Researcher: The target is a carrier domain-containing protein from a Verrucomicrobiota bacterium: MNDPENIVAAIYRAVDWINGELPRDRQLIKTTETRLLGSQSVLDSMHLVSLIVTIEREVEDAFGVALTLADERALSMKESPFRSIQSLADYIGILIIDARNG

The starting design is a 76-residue minibinder: GEVERKRLGDRDVYVADLPDKGLFLVAWRRDDEPPTAIAFGEDPPAAVELRFDPDEDRYYFELPDGTRIPLPPPPQ

Co-folded model of the target and the binder:
């Protein structure tokens, strides 16, 4: 499994965790198009933050890098990395490359 | 609005929903560290500050338009 697939797998493990705290009609669907932020997302604000923190842990466990996803760099991007699972996975991929080269 | 607090691992996380502004505010605090704050939304403000009110002994969010939202005091 390559890095993009491993990143998505880490996100999906975090989704499995948060779904255990959600009622069934508000559980996230595990697809890369699933929305995380905005009106098309089923997540309330606290559950989104809980998911972000859990993803940081899962990515650290899988890749050995400590990342902070919700910071000023992420929030200054033209398109939010938190829009969907795909956008977040893409952003994490950039952060992992930076951590390895840096 | 009201600020919701939740303990996540070694962090206290505070969230304030501002639906009239299309955003929500997050602050987190580890033990012994000053809290930090950010805003989420489709068009969040450029700066959200977390300031301390010594008279109330509590932190509050401050937005560029002057809106202030106090955090609950930390648990004893």
């Amino acid at each position: 499994m390559n890095d993009p697939e491993n990143i998505v797998a880490a996100i999906y493990r975090a989704v499995d965790w948060i779904n255990g705290e959600l009622p069934r009609d508000r559980q996230l669907i595990k697809t890369t198009e699933t929305r995380l932020l905005g009106s098309q997302s089923v997540l309330d604000s606290m559950h989104l933050v809980s998911l972000i923190v859990t993803i940081e842990r899962e990515v650290e466990d899988a890749f050995g890098v400590a990342l902070t996803l919700a910071d000023e760099r992420a929030l200054s991007m033209k398109e939010s990395p938190f829009r969907s699972i795909q956008s977040l996975a893409d952003y994490i991929g950039i952060l992992i490359i930076d951590a390895r080269n840096g | 609005g009201e600020v919701e607090r939740k303990r996540l691992g070694d962090r206290d996380v505070y969230v304030a929903d501002l639906p009239d502004k299309g955003l929500f505010l997050v602050a987190w605090r580890r033990d012994d560290e000053p809290p930090t704050a950010i805003a989420f939304g489709e068009d969040p403000p450029a700066a959200v500050e977390l300031r301390f009110d010594p008279d109330e002994d509590r932190y509050y969010f401050e937005l560029p338009d002057g809106t202030r939202i106090p955090l609950p005091p930390p648990p004893q």

How does it sit?

Modeller: All structures and outcomes here are predictions, not measurements. The binder lays four strands against the target. Its Leu8, Val13, Val15 and Val26 cover the helix carrying target Ser45, Met46, Val49, Ser50 and Val53. Its Phe24, Trp28, Ile38 and Phe40 extend the interface to target Leu37, Leu48, Ile52, Ala70, Leu75 and Phe82. Binder Lys6 and Arg11 add salt bridges. Each step edits the incumbent, the best binder so far, and is compared with it.

Researcher: Phe24, on the third strand, rests against target Leu37, Ser45 and Leu48. Does p.Phe24Leu improve binding?

Modeller: No, predicted binding declines. Of those partners, Leu24 keeps only Ser45, and the binder shifts. Leucine is probably too small to span the surface the ring covers.

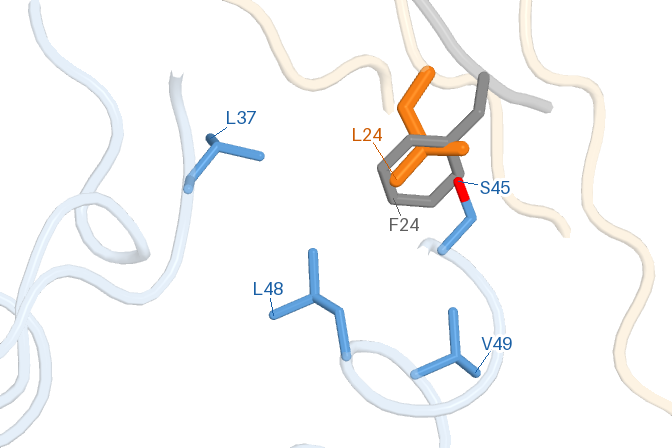
The p.Phe24Leu edit, old side chain gray and new orange, with target Leu37, Ser45, Leu48 and Val49 in blue. Here and below, any dashes link polar atoms that lie close in one sampled model; some don't hold up in repeat predictions, and the text doesn't count them.

Researcher: Lys6 pairs with target Glu21 and touches Met46, while Val15 meets target Ser45 and Met46. Do p.Lys6Ile and p.Val15Phe together damage the interface?

Modeller: Yes, binding likely suffers badly. No reliable pose emerges. A ring at position 15 might crowd the target helix, but neither edit is isolated.

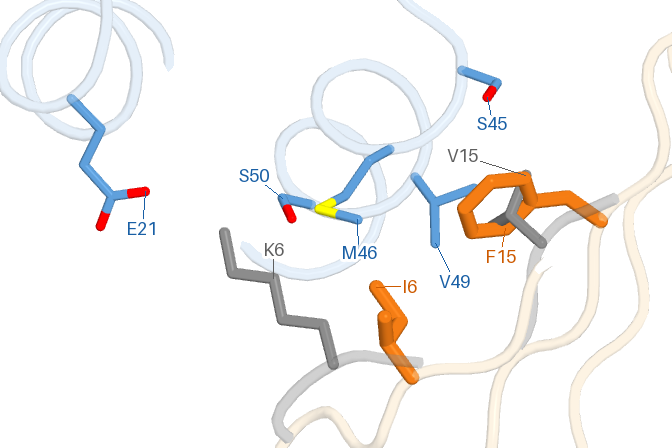
Edits p.Val15Phe and p.Lys6Ile with target Glu21, Ser45 and Met46.

Researcher: Arg5 grazes target Met46, Arg11 contacts target Val53 and Glu56, and Asp17 hydrogen-bonds to target Ser45. Do p.Arg5Ser, p.Arg11Leu and p.Asp17Glu together gain or lose affinity?

Modeller: They likely lose a great deal. The binder cannot be placed with confidence, so contacts cannot tell us which edit is responsible.

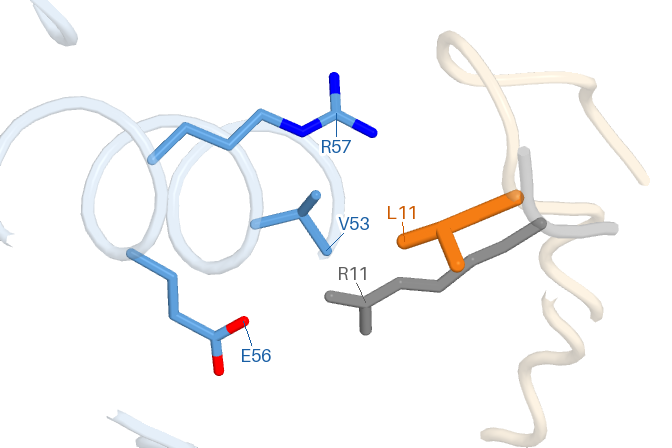
Edit p.Arg11Leu with target Val53, Glu56 and Arg57.

Researcher: Can p.Lys6Arg, changing the first-strand lysine that meets target Glu21 and Met46, out-bind the incumbent?

Modeller: No, the prediction is a tie, so lysine stays. Arg6 still lies against target Met46 but loses the salt bridge, suggesting that this charge pair contributes little.

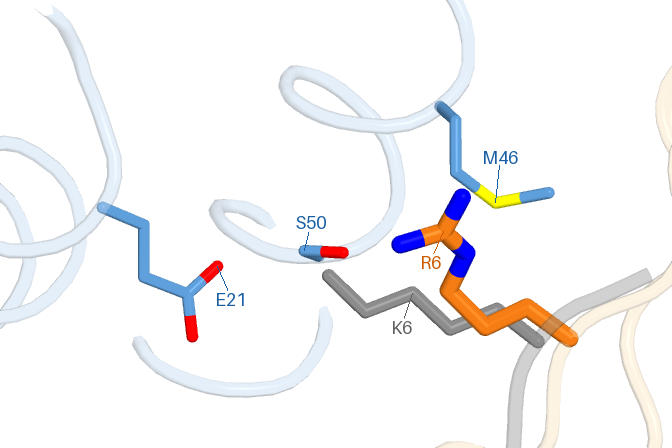
Edit p.Lys6Arg with target Glu21, Met46 and Ser50.

Researcher: On that strand, Glu4 touches target Met46, and Leu8 covers target Ser50 and Val53. Evaluate p.Glu4Arg with p.Leu8Ala.

Modeller: There is no discernible effect on predicted affinity, and neither edit is kept. Arg4 adds a hydrogen bond to target Ser45, while Ala8 reaches only target Val53. A gain and a loss may be cancelling.

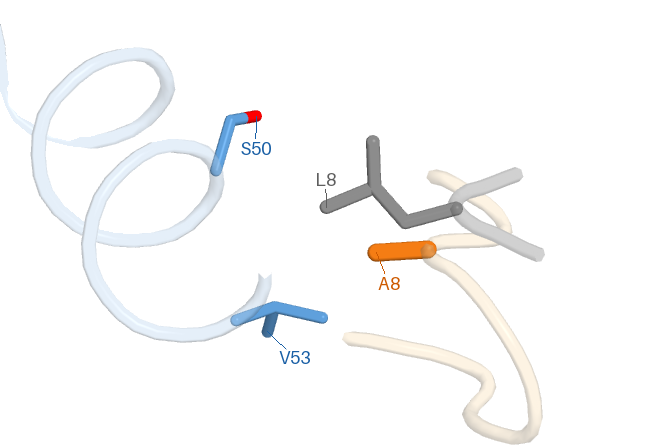
Edit p.Leu8Ala with target Ser50 and Val53.

Researcher: Leu8 and Arg11 share target Val53, and the arginine forms a salt bridge with target Glu56. Does p.Leu8His with p.Arg11Lys improve binding?

Modeller: No, modelled binding declines. His8 keeps leucine's partners, and Lys11 keeps the bridge but leaves target Val53. More polar surroundings may suit that hydrophobic valine poorly.

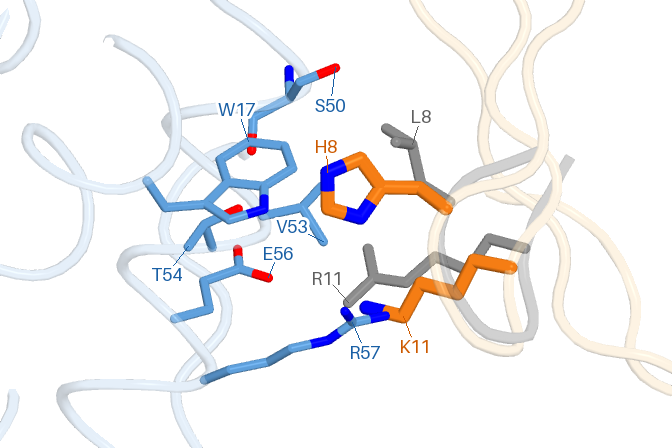
Edits p.Leu8His and p.Arg11Lys with target Ser50, Val53 and Glu56.

Researcher: Does p.Lys6Gln, removing the charge that pairs with target Glu21, damage the interface?

Modeller: No, binding likely holds, and the incumbent stands. Gln6 still leans on target Met46. As with arginine, a long side chain seems to serve here without the salt bridge.

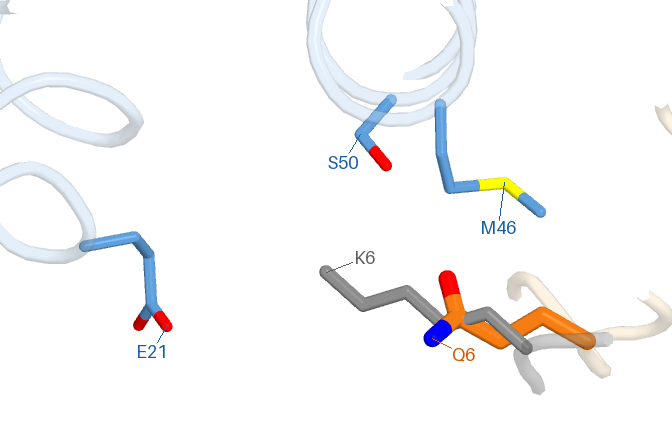
Edit p.Lys6Gln with target Glu21, Met46 and Ser50.

Researcher: Phe40, on the fourth strand, nestles among target Leu37, Ile52, Ala70 and Phe82, and Arg11 meets target Val53 and Glu56. Does p.Arg11Asn with p.Phe40Leu gain or lose affinity?

Modeller: It likely loses affinity. Asn11 only brushes target Val53, and Leu40 retains just target Phe82. An underfilled hydrophobic patch is a plausible cause, though either edit could contribute.

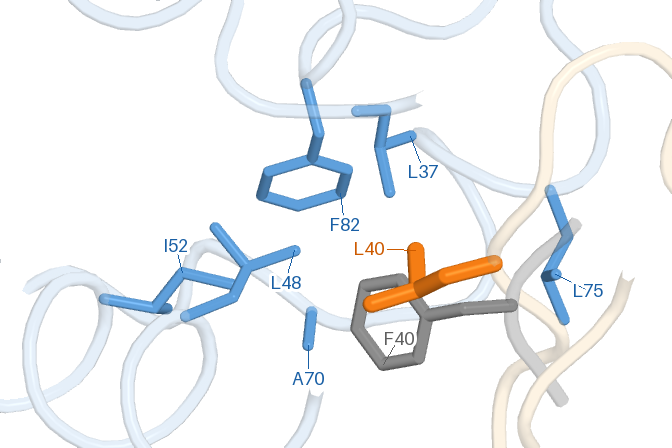
Edit p.Phe40Leu with target Leu37, Ile52, Ala70 and Phe82.

Researcher: Beside Phe40 and its patch, Ala39 skims target Leu75, while Lys6 still meets target Glu21 and Met46. Can p.Lys6Arg, p.Ala39Leu and p.Phe40Val together out-bind the incumbent?

Modeller: No, they are predicted to fall short. Arg6 drops the bridge, Leu39 adds no contact, and Val40 scarcely reaches target Leu75 and Phe82. Since p.Lys6Arg alone is neutral, the missing ring is the likeliest cause.

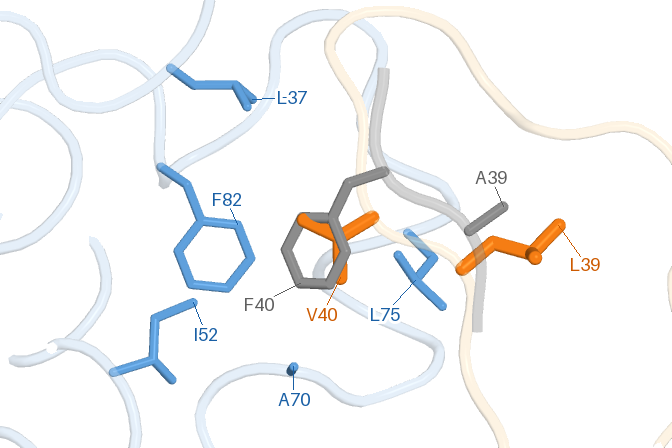
Edits p.Phe40Val and p.Ala39Leu with target Ile52, Leu75 and Phe82.

Researcher: Trp28, on the third strand, touches target Ala70, while binder loop residues Gly41 and Pro74 have no stable partner. Evaluate p.Trp28Phe, p.Gly41Ser and p.Pro74Leu together.

Modeller: Predicted affinity increases, and all three enter the incumbent. Phe28 meets target Val49 as well as Ala70, and binder Phe24 also reaches that valine. Ser41 grazes target Leu37, and Leu74 makes no lasting contact. The smaller ring may fit the helix better, but its share is not isolated.

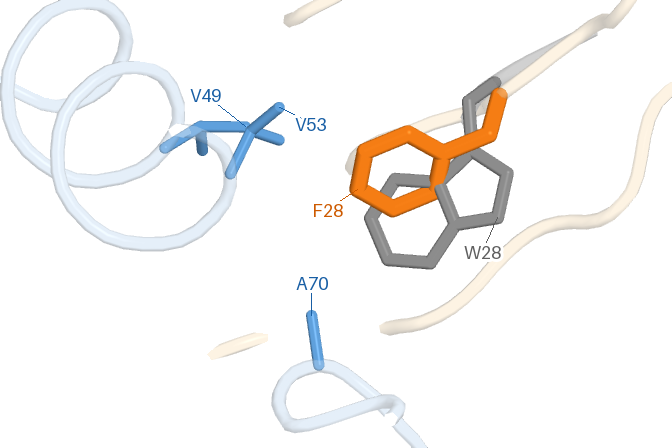
Edit p.Trp28Phe with target Val49, Val53 and Ala70.

Researcher: Phe40 now sits against target Ile52, Ala70 and Phe82. Does p.Phe40Leu alone improve binding?

Modeller: No, computed binding declines. Leu40 touches target Leu37, Leu48 and Phe82, giving up Ile52 and Ala70, and binder Asp17 loses its hydrogen bond. The patch appears to need the ring's breadth as well as its hydrophobicity.

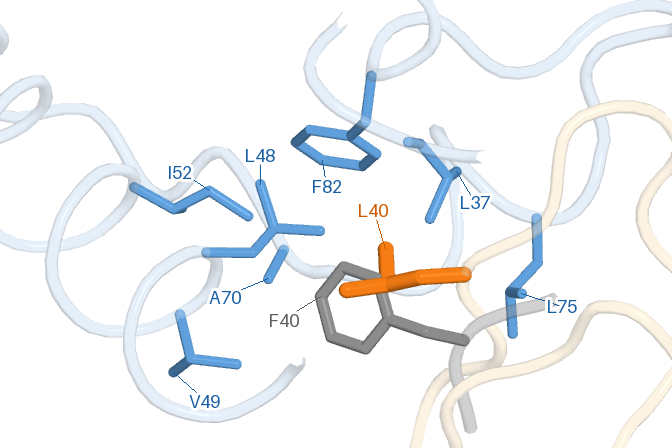
Edit p.Phe40Leu with target Leu37, Leu48, Ile52, Ala70 and Phe82.

Researcher: Arg11, on the second strand, still lies on target Val53 and pairs with Glu56. Does p.Arg11Ile damage the interface?

Modeller: No, it likely benefits binding, and it is carried forward. Ile11 only brushes target Arg57, but that arginine gains a salt bridge with binder Asp10 and a backbone hydrogen bond from binder Leu8. Removing a nearby positive charge may let it approach.

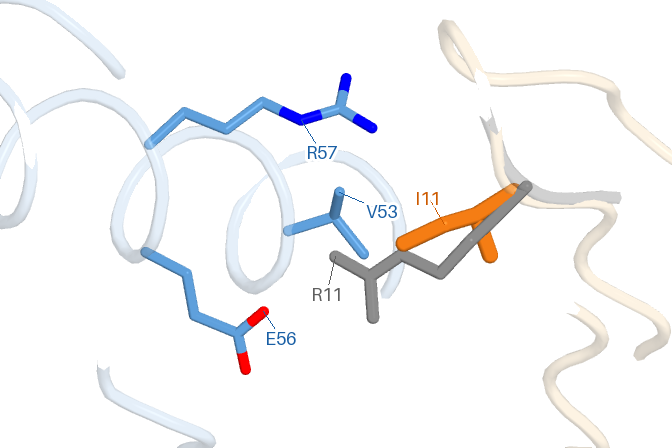
Edit p.Arg11Ile with target Val53, Glu56 and Arg57.

Researcher: Asp10, in a loop, now pairs with target Arg57, and Asp17 bonds to target Ser45. Does p.Asp10Asn with p.Asp17Glu gain or lose affinity?

Modeller: It likely loses affinity. Glu17 preserves the hydrogen bond, whereas neutral Asn10 has no steady partner. That points to the lost salt bridge, although a cost from the longer glutamate remains possible.

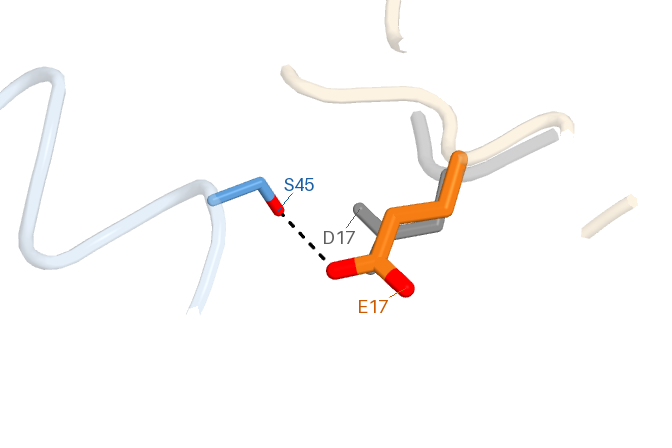
Edit p.Asp17Glu with target Ser45.

Researcher: Glu4 rests on target Met46, and Thr36, on the fourth strand, has no consistent contact. Can p.Glu4Arg with p.Thr36Arg out-bind the incumbent?

Modeller: Yes, it is predicted to, and both edits are kept. Arg4 retains target Met46 and hydrogen-bonds to Ser45, Arg36 bonds to the backbone of target Ala70, and Phe28 picks up target Val53. Arginine's reach and hydrogen-bond donors probably help, though the credit cannot be divided.

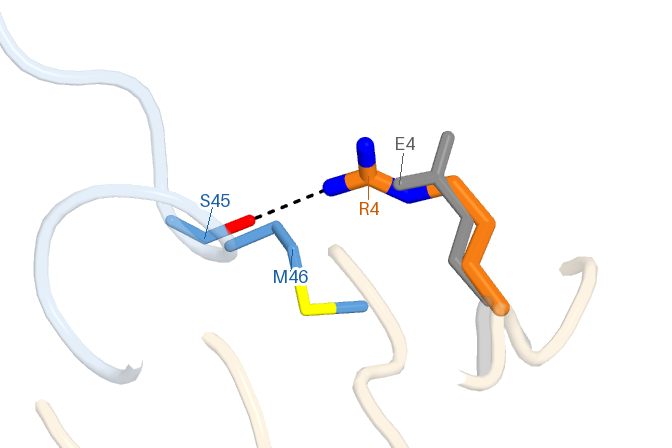
Edit p.Glu4Arg with target Ser45 and Met46.

Researcher: Arg4 holds target Ser45 and Met46, Leu8 meets target Ser50, Val53 and Arg57, and Val13 touches target Val49. Evaluate p.Arg4Asp, p.Leu8Pro and p.Val13Ile together.

Modeller: Predicted affinity decreases sharply, with no dependable pose to inspect. Proline lacks a backbone amide hydrogen and could distort the first strand, but the other edits may also matter.

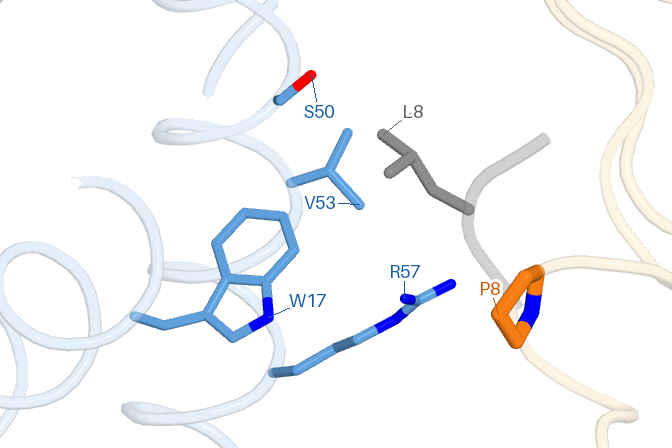
Edit p.Leu8Pro, laid onto the earlier design's pose, with target Ser50, Val53 and Arg57.

Researcher: Val26, on the third strand, contacts target Val49. Does p.Val26Ala improve binding?

Modeller: No, predicted binding is on a par, so valine stays. Ala26 hardly reaches target Val49, but binder Val15 gains contact with target Ser45 and Val49, perhaps compensating.

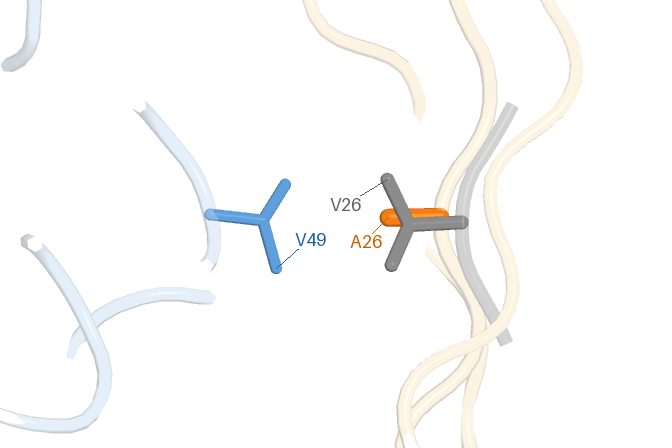
Edit p.Val26Ala with target Val49.

Researcher: Leu8 covers target Ser50 and Val53 and bonds to Arg57, while Ile11 grazes the latter two. Do p.Leu8Val and p.Ile11Arg damage the interface?

Modeller: Yes, binding likely suffers. Val8 keeps the packing but loses the backbone bond, and binder Lys6 loses a hydrogen bond it makes to target Ser50 in the incumbent. Arg11 regains its bridge to target Glu56, apparently without making up the difference.

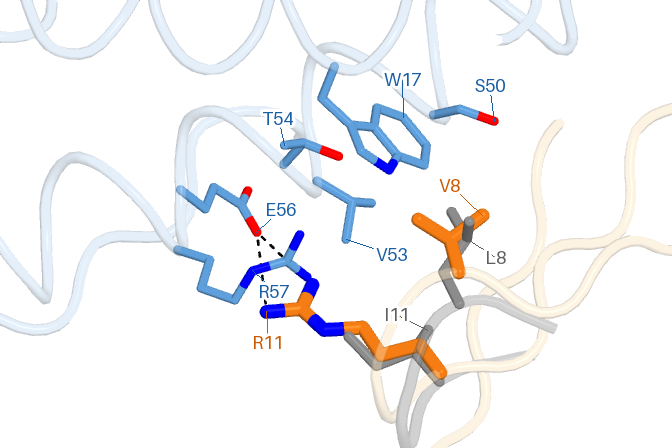
Edits p.Leu8Val and p.Ile11Arg with target Ser50, Val53, Glu56 and Arg57.

Researcher: Lys6 meets target Glu21, Met46 and Ser50, Ile11 skims target Val53 and Arg57, and the binder's own Glu56, in a loop, has no stable contact. Do p.Lys6Arg, p.Ile11Arg and p.Glu56Thr gain or lose affinity?

Modeller: They likely lose affinity. Arg6 keeps target Glu21 and Met46 but not Ser50, and Thr56 remains unengaged. Arg11 meets target Glu56 and Val53, while Phe28 loses that valine. Arginine's return at 11 is the leading suspect, since replacing it alone is predicted to help.

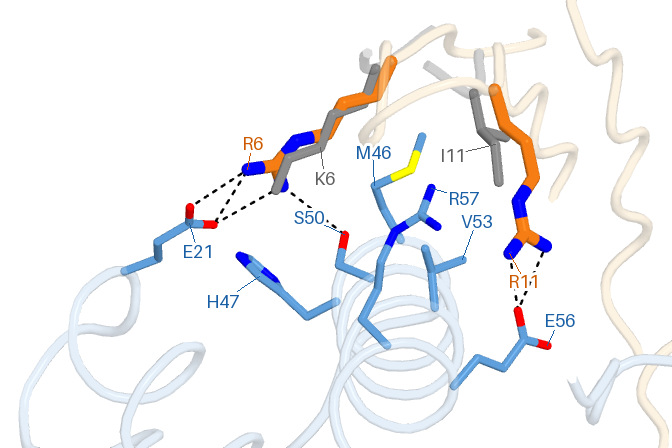
Edits p.Lys6Arg and p.Ile11Arg with target Glu21, Met46, Val53 and Glu56.

Researcher: Which design is best overall?

Modeller: The one carrying p.Glu4Arg, p.Arg11Ile, p.Trp28Phe, p.Thr36Arg, p.Gly41Ser and p.Pro74Leu. It is predicted to bind far better than the start, with a confidently modelled interface. Its sequence is: GEVRRKRLGDIDVYVADLPDKGLFLVAFRRDDEPPRAIAFSEDPPAAVELRFDPDEDRYYFELPDGTRIPLPPLPQ

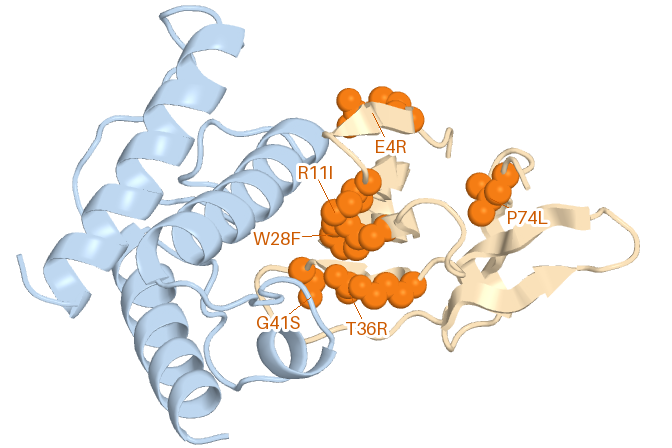
The final complex, target pale blue and binder pale orange, with side chains that differ from the start as orange spheres.

Researcher: What does this target want from a binder?

Modeller: The predictions favor a hydrophobic centre built on phenylalanines: Phe24 against target Ser45, Leu48 and Val49, Phe28 against target Val49, Val53 and Ala70, and Phe40 against target Ile52, Ala70 and Phe82. The binder's aliphatic Leu8, Val13, Val15 and Ile38 complete that face.

Around it, they favor acidic Asp10 facing target Arg57, with isoleucine rather than arginine beside it at 11. They also favor hydrogen bonds from Arg4 and Asp17 to target Ser45, and from Arg36 to the backbone of target Ala70, though the arginines show their benefit only as a pair. Binder position 6 tolerates arginine or glutamine, and 26 tolerates alanine.

They argue against shrinking Phe24 or Phe40, or restoring Arg11. Proline at 8, phenylalanine at 15 and a neutral residue at 10 also warrant caution, though each appears only alongside other edits.